Antibody Fv variants against a phage regulatory protein

The target was a phage regulatory protein from Bacillota.

Target sequence: MGDVELRKLRTKLGYTQETLGERIGVEQPYISRLENGEIEFMTIGKLKKLSHALQVHPVKLLEILLKEERKGKKNGCL

Starting Fv, with each chain numbered sequentially: VH: QVQLVQSGAEVKKPGASVKVSCKGSGYTFTDNAIHWVRQAPGQRLEWIGEILTESGKAKYNQKFKGRVTLTVDISASTAYMELSSLRSEDTAVYYCARPIDYDTERSTEIWGQGTLVTVSS VL: DVVMTQSPLSLPVTPGEPASISCRSSQSLEPWKDINFLNWYLQKPGQSPQLLIYGASNRVSGVPDRFSGSGSGTDFTLKISRVEAEDVGVYYCMQFLQMPFTFGQGTKVEIK

Here is the predicted structure of the unmutated complex.
């Protein structure tokens, strides 16, 4: 099955970008940027909140986010 | 000590409502959701819903559509589950639970002691 | 709803012997490689459920290492390498990938 994008996990868990943002205290564009690999502005605090919302260990979540960042760079999304 | 303490047992007639409380202590109440689960005698555990303690937004098992309401009182660090239009099959032990919290040294899930709700005529 | 099926439903065990409990889900619980949205619980007689294993294979702090979880996707196993008297109770698997979260039927482990 391979690796799964953050967007796929979010939708599988029943979140929209807006409702996930509400859960961790951010606006919908923040979630959209994360899903496009823009993670430079993420704080450790937001990572922990996202970890609780998605029920994934924060170390594993960070691995996923770093992989999304690499995908963005390969596709020229900087 | 991290704990969830629930209100005492209740006996209700069919058609009535019950409200069970769940008070959290020993952790930052707004950092985690509270889940509600029930267990009828001799039956499997059944998920009722979750409430996000910071926002007060809830999600429900569709099986209980329209009969269950989850609320929180942040100032009291207490979550509530209200089940209306009670039927005899709603007789069960009702649990609240806080999911695993990776921010703590012990990374575990906390369950309340359970609240027996008996529905009989 | 995701259906969770446990086997066996009753498991009498001689103390010191191993025990193995199977849990199967109607849908994959592995949206990412090596991340499975499956927990194992023990409910001892008269007690609330307690979490033993999270994410299919991660032992909760304080749970003895005789407990181990394995499997992925749709097939999961809980093993107890040497059953002790304190291990009696009902074991449940639970999926938490899709709401409503759902539990297996339970496996009653008892000393014979």
């Amino acid at each position: 099955m391979g690796d799964v994008e953050l967007r796929k996990l979010r939708t599988k868990l029943g979140y929209t970008q807006e409702t996930l943002g509400e859960r961790i205290g951010v606006e919908q564009p923040y979630i959209s940027r994360l899903e496009n690999g823009e993670i430079e502005f993420m704080t450790i605090g937001k990572l922990k909140k996202l970890s609780h919302a998605l029920q994934v260990h924060p170390v594993k979540l960070l691995e996923i986010l770093l992989k999304e960042e690499r995908k963005g760079k390969k596709n020229g999304c900087l | 000590q991290v704990q969830l303490v629930q209100s005492g047992a209740e006996v209700k007639k069919p058609g009535a409502s019950v409200k069970v409380s769940c008070k959290g202590s020993g952790y930052t109440f707004t950092d985690n959701a509270i889940h509600w689960v029930r267990q009828a005698p001799g039956q499997r555990l059944e998920w009722i819903g979750e409430i996000l303690t910071e926002s007060g937004k809830a999600k429900y098992n569709q099986k209980f559509k329209g009969r269950v309401t989850l609320t929180v009182d942040i100032s009291a660090s207490t979550a509530y589950m209200e089940l209306s239009s009670l039927r005899s099959e709603d007789t069960a032990v009702y649990y609240c639970a806080r999911p695993i919290d990776y921010d703590t040294e012990r990374s575990t899930e906390i369950w309340g002691q359970g609240t027996l709700v008996t529905v009989s005529s | 709803d995701v259906v969770m099926t446990q086997s066996p439903l009753s498991l009498p065990v001689t103390p010191g012997e191993p025990a193995s409990i199977s849990c199967r889900s109607s849908q994959s619980l592995e949206p990412w490689k090596d991340i499975n949205f499956l927990n194992w619980y023990l409910q001892k007689p008269g007690q609330s459920p307690q979490l033993l294993i999270y994410g299919a294979s991660n032992r909760v702090s304080g749970v003895p290492d005789r407990f181990s979880g394995s499997g992925s996707g749709t097939d999961f196993t809980l093993k107890i390498s040497r059953v002790e008297a304190e291990d009696v109770g009902v074991y449940y698997c639970m999926q938490f990938l899709q709401m409503p979260f759902t539990f297996g039927q339970g496996t009653k482990v008892e000393i014979k």

Every structure and every effect on binding described here was predicted by computation, not measured.

The first variant, light I35S, scored below the starting design. In CDR-L1, the isoleucine had rested against target K60. With serine, the complex could not be modelled reliably, so its contacts were unknown. Lysine has a long hydrocarbon stem beneath its charge, and a small polar side chain probably covered it poorly. The starting sequence remained the working design.

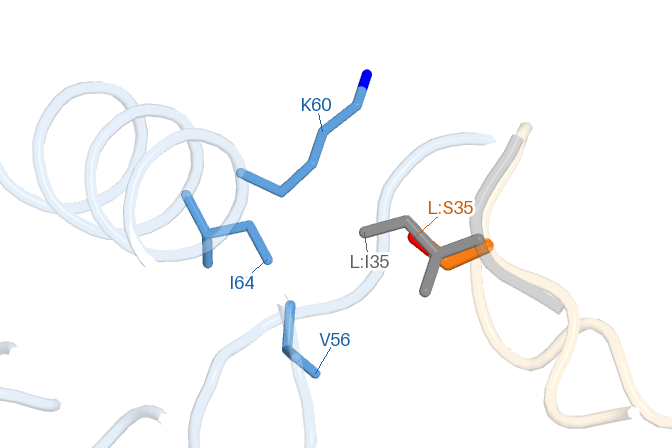
Light I35S is overlaid on the earlier design's pose, with the old side chain gray, the new one orange and target V56, K60 and I64 blue. The close-ups each come from a single predicted structure, whose polar contacts are dashed; the text counts only contacts that most of the models share.

Heavy Y102T, in CDR-H3, was computed to be unfavorable and was set aside. The tyrosine had lain across target V56, H57 and P58. The variant gave no trustworthy structure, but threonine was presumably too short to span the surface that the ring had covered.

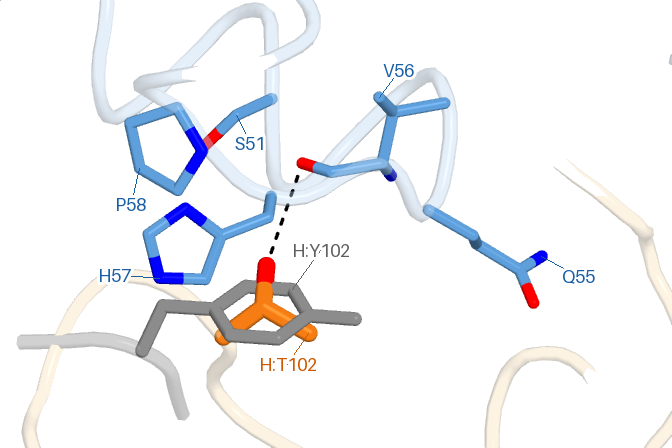
Heavy Y102T is shown with target S51, Q55, V56, H57 and P58.

With light P31V, predicted binding was stronger. This CDR-L1 proline had only grazed target V4 and L9, whereas valine packed against K8 and L9 on a target helix. Next door, light W32 shifted its packing from target V4 to E5. The gain may have come from the closer nonpolar fit, from releasing proline's constraint on the loop, or from both. The edit entered the working design.

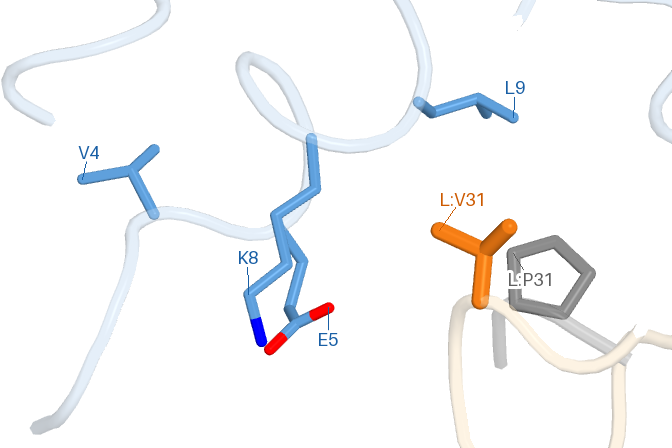
Light P31V is shown beside target V4, E5, K8 and L9.

Heavy Y102I scored far below the working design. No dependable model emerged to show what became of the tyrosine's contacts with target V56, H57 and P58. The result suggested that hydrophobicity alone was insufficient here, and that a branched aliphatic side chain could not stand in for a flat ring. Tyrosine stayed.

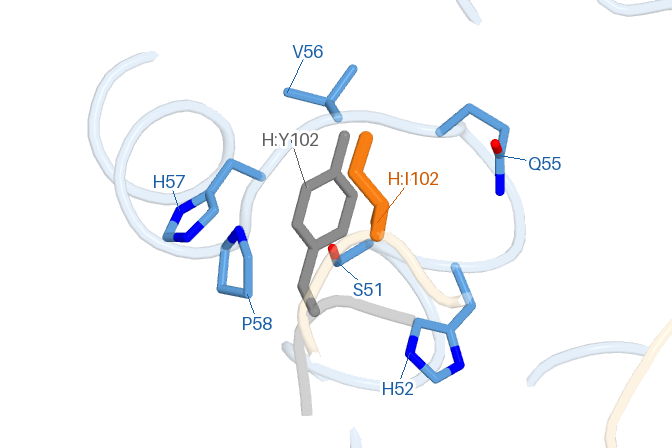
Heavy Y102I appears among target S51, H52, Q55, V56, H57 and P58.

Light D34E was predicted to be neutral. The CDR-L1 aspartate had scarcely reached target K60, and glutamate, one methylene longer, formed a salt bridge with it. However, the new carboxylate also approached the negative charge of target E63, and light V31 lost its packing on target K8. These costs plausibly cancelled the benefit, and the edit was not kept.

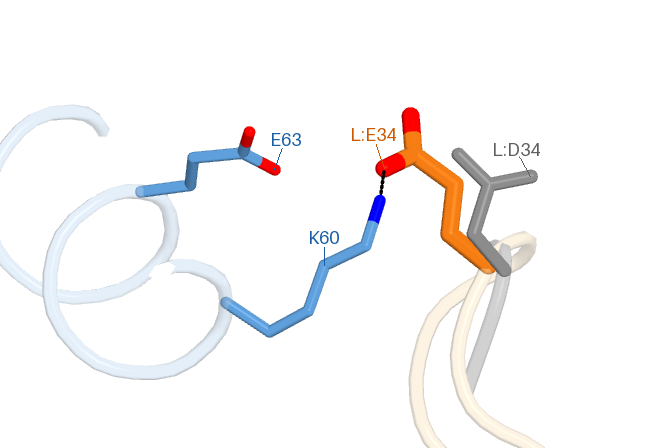
Light D34E is drawn with target K60 and E63.

Light F37V, also in CDR-L1, underperformed in silico. The phenylalanine had covered a hydrophobic patch formed by target L9, L13 and V56, while valine merely brushed target Q55. Light F96 gained a backbone hydrogen bond to target Q55, but light V31 came away from target K8. The patch seemed to need the reach of the larger side chain, and phenylalanine was retained.

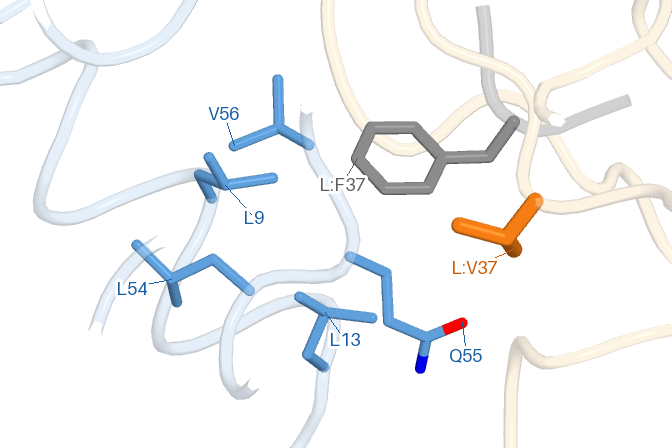
Light F37V is shown against target L9, L13, L54, Q55 and V56.

Light F96Y, in CDR-L3, left predicted binding about the same. Both rings packed against target Q55, and the added hydroxyl found no hydrogen-bonding partner on the target, which was consistent with the unchanged outcome. The edit was not carried forward.

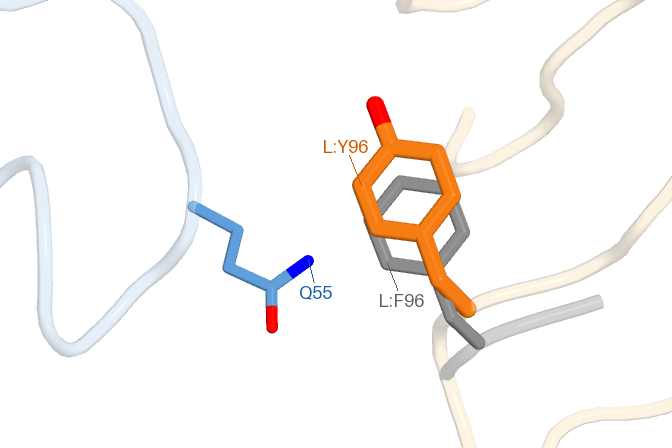
Light F96Y appears next to target Q55.

Heavy N32L was computed to be favorable. In CDR-H1, asparagine had made only glancing contact with target H52, and leucine packed against it. The neighbors rearranged too: heavy Y102 gained packing and a backbone hydrogen bond with that histidine, while heavy D101 lost its hydrogen bond to it. Enclosing the histidine ring with nonpolar surface apparently outweighed the lost polar contact. The leucine joined light V31 in the working design.

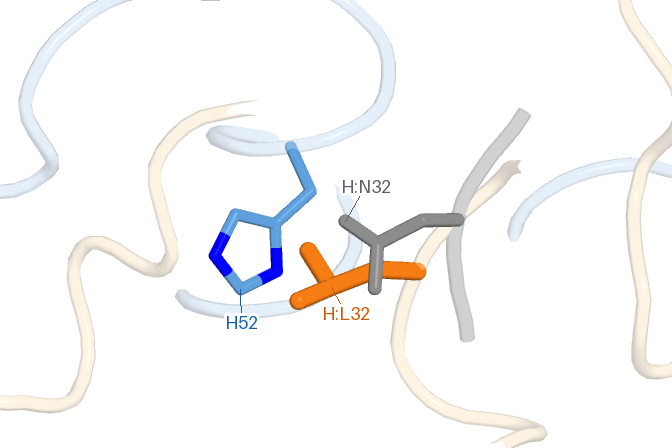
Heavy N32L is drawn beside target H52.

Light F96T outperformed the working design in silico and was adopted. Where phenylalanine had simply leaned on target Q55, threonine engaged it through both backbone and side-chain hydrogen bonding. Light F37 also moved its packing from target V56 to L13. A glutamine amide can donate and accept hydrogen bonds, so a hydroxyl close to the backbone probably suited it in a way that tyrosine's distant hydroxyl had not.

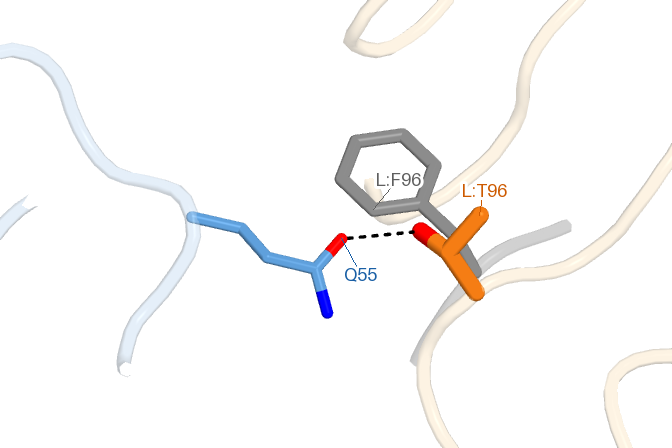
Light F96T is shown with target Q55.

Heavy D103Q scored about level with the working design. The CDR-H3 aspartate had both packed against target K48 and formed a salt bridge with it. Glutamine gave up the charge pair, kept the packing and added contact with target H52. The exchange appeared to be an even one, and aspartate stayed.

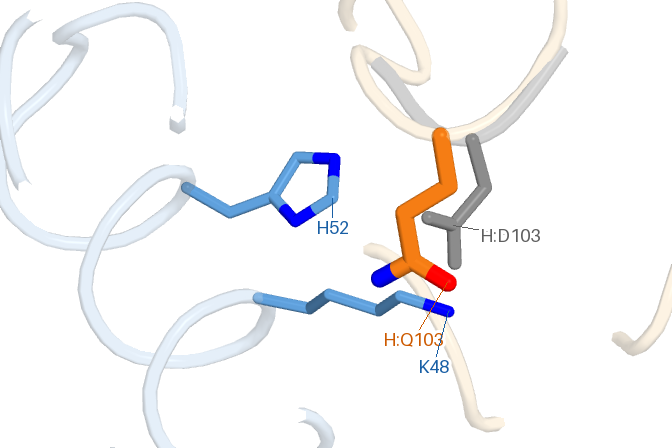
Heavy D103Q appears with target K48 and H52.

For heavy L52E, in CDR-H2, predicted binding was weaker. Leucine had lain against target R23, and glutamate preserved that packing while adding a salt bridge. Heavy Y102 also picked up contact with target S51, but heavy K59 now sat near target R23, positive beside positive. That repulsion, or the cost of stripping water from a carboxylate, may have exceeded what the salt bridge supplied. The working design kept leucine.

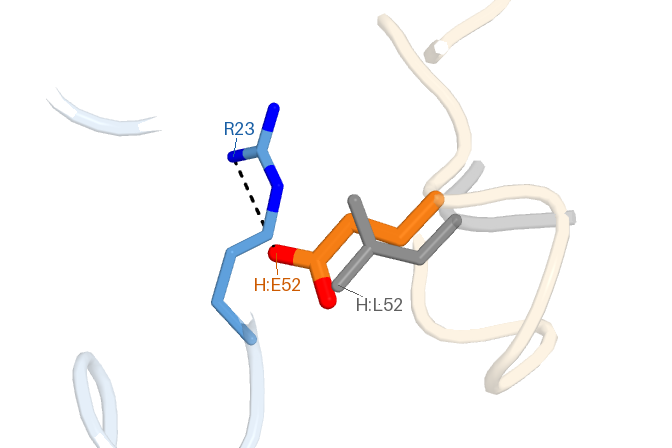
Heavy L52E is shown alongside target R23.

Heavy Y102R was predicted to be strongly deleterious and was dropped. Arginine preserved the backbone hydrogen bond to target H52 and the packing on H52 and V56, and it added target Q55, but it lost target H57 and P58. Aromatic rings pack well on histidine and proline. Together with the threonine and isoleucine results, this pointed to a need for tyrosine's broad face, which a flexible, charged side chain could not provide.

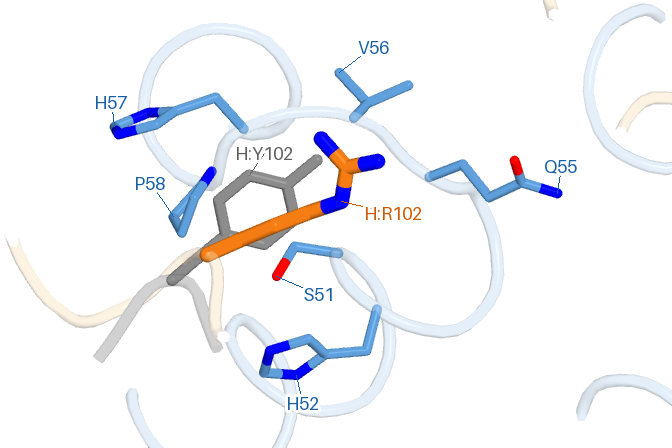
Heavy Y102R is drawn among target S51, H52, Q55, V56, H57 and P58.

Light T96H was computed to be neutral. Histidine reproduced threonine's backbone and side-chain hydrogen bonding with target Q55 and also packed against it. Meanwhile, light W32 gained contact with target L61 but lost a hydrogen bond to target E5, and light F37 swung from target L13 back to V56. Hydrogen bonding to the glutamine seemed to matter more than side-chain size. Threonine remained in place.

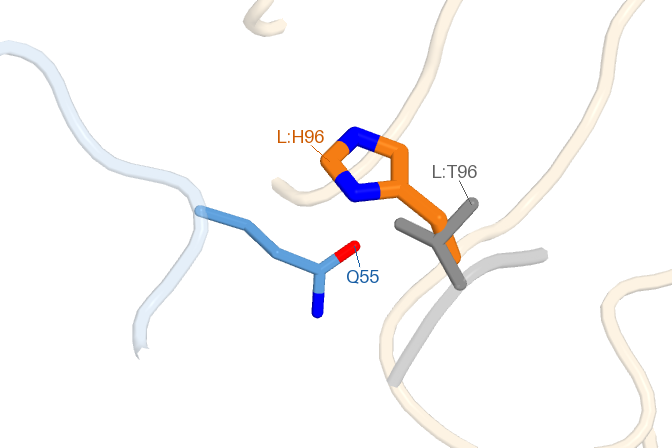
Light T96H appears beside target Q55.

Light W32L was predicted to be beneficial. This CDR-L1 tryptophan had hydrogen-bonded to target E5 and packed against target E5, L9 and I64. Leucine gave up the hydrogen bond and the I64 contact, and settled on target E5, K8 and L9, which lay along one face of a helix. The more compact side chain may have fitted that face better, although the contacts alone did not establish why. The edit was carried into the working design.

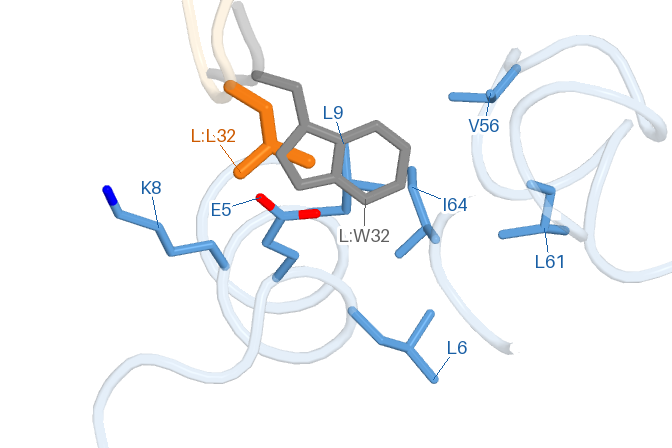
Light W32L is shown with target E5, L6, K8, L9, V56, L61 and I64.

Light L32A scored below the working design. Alanine lost the leucine's packing on target E5, K8 and L9 and touched target V4 instead, a contact that light I35 gained as well. A methyl group was likely too small to cover the helix face, which left the medium-sized side chain as the most favored of those tried. Leucine was kept.

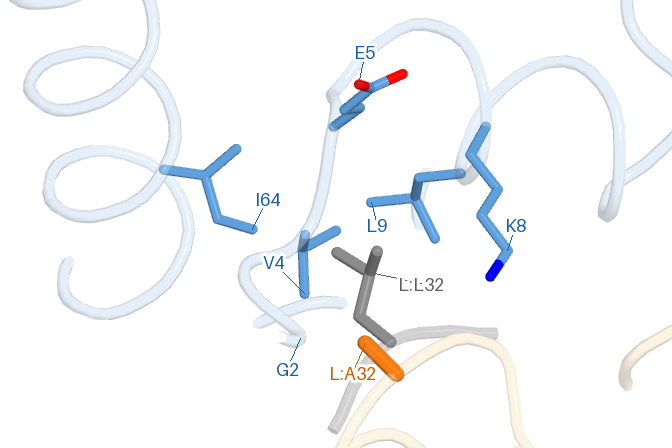
Light L32A is drawn with target G2, V4, E5, K8, L9 and I64.

Heavy K57Q made little difference to predicted binding. The CDR-H2 lysine had formed a salt bridge with target E22, whereas glutamine only skimmed target E22 and R23. The charge pair apparently contributed little, as often happens when water competes for both partners. The working design was left unchanged.

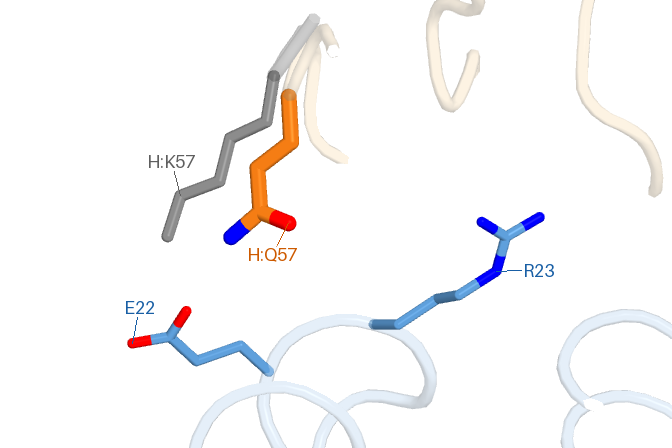
Heavy K57Q appears near target E22 and R23.

The best design overall combined light P31V + light W32L + light F96T + heavy N32L. Its predicted binding was far stronger than that of the starting design, and its interface was modelled with confidence.

Final sequence: VH: QVQLVQSGAEVKKPGASVKVSCKGSGYTFTDLAIHWVRQAPGQRLEWIGEILTESGKAKYNQKFKGRVTLTVDISASTAYMELSSLRSEDTAVYYCARPIDYDTERSTEIWGQGTLVTVSS VL: DVVMTQSPLSLPVTPGEPASISCRSSQSLEVLKDINFLNWYLQKPGQSPQLLIYGASNRVSGVPDRFSGSGSGTDFTLKISRVEAEDVGVYYCMQTLQMPFTFGQGTKVEIK

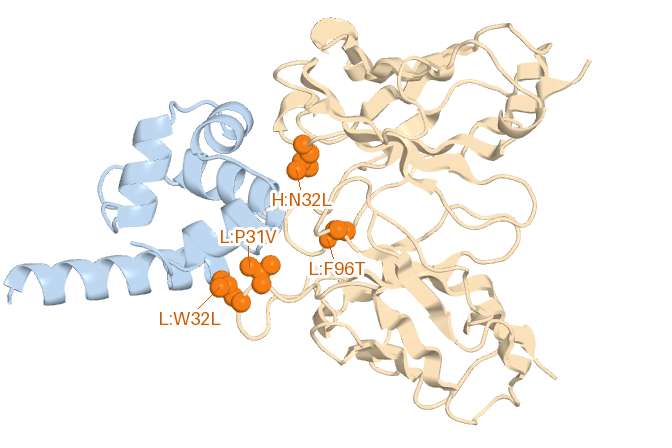
The whole final complex is shown with the target pale blue, the binder pale orange and the side chains that differ from the start as orange spheres.

Against this target, the predictions favored well-fitted nonpolar packing, with hydrogen bonding at target Q55. On the heavy chain, they favored tyrosine at 102 across target H52, V56, H57 and P58, leucine at 32 against target H52, and leucine at 52 along target R23. On the light chain, they favored valine at 31 and leucine at 32 on the target helix bearing E5, K8 and L9, isoleucine at 35 against target K60, and phenylalanine at 37 over target L9 and L13. Light 96 did best with a residue that hydrogen-bonded to target Q55, either threonine or histidine.

The predictions argued most strongly against replacing heavy Y102, and also against shrinking light L32, I35 or F37 and placing glutamate at heavy 52. Salt bridges offered little computed advantage: adding one at light 34 or removing one at heavy 57 or 103 left predicted binding about where it was.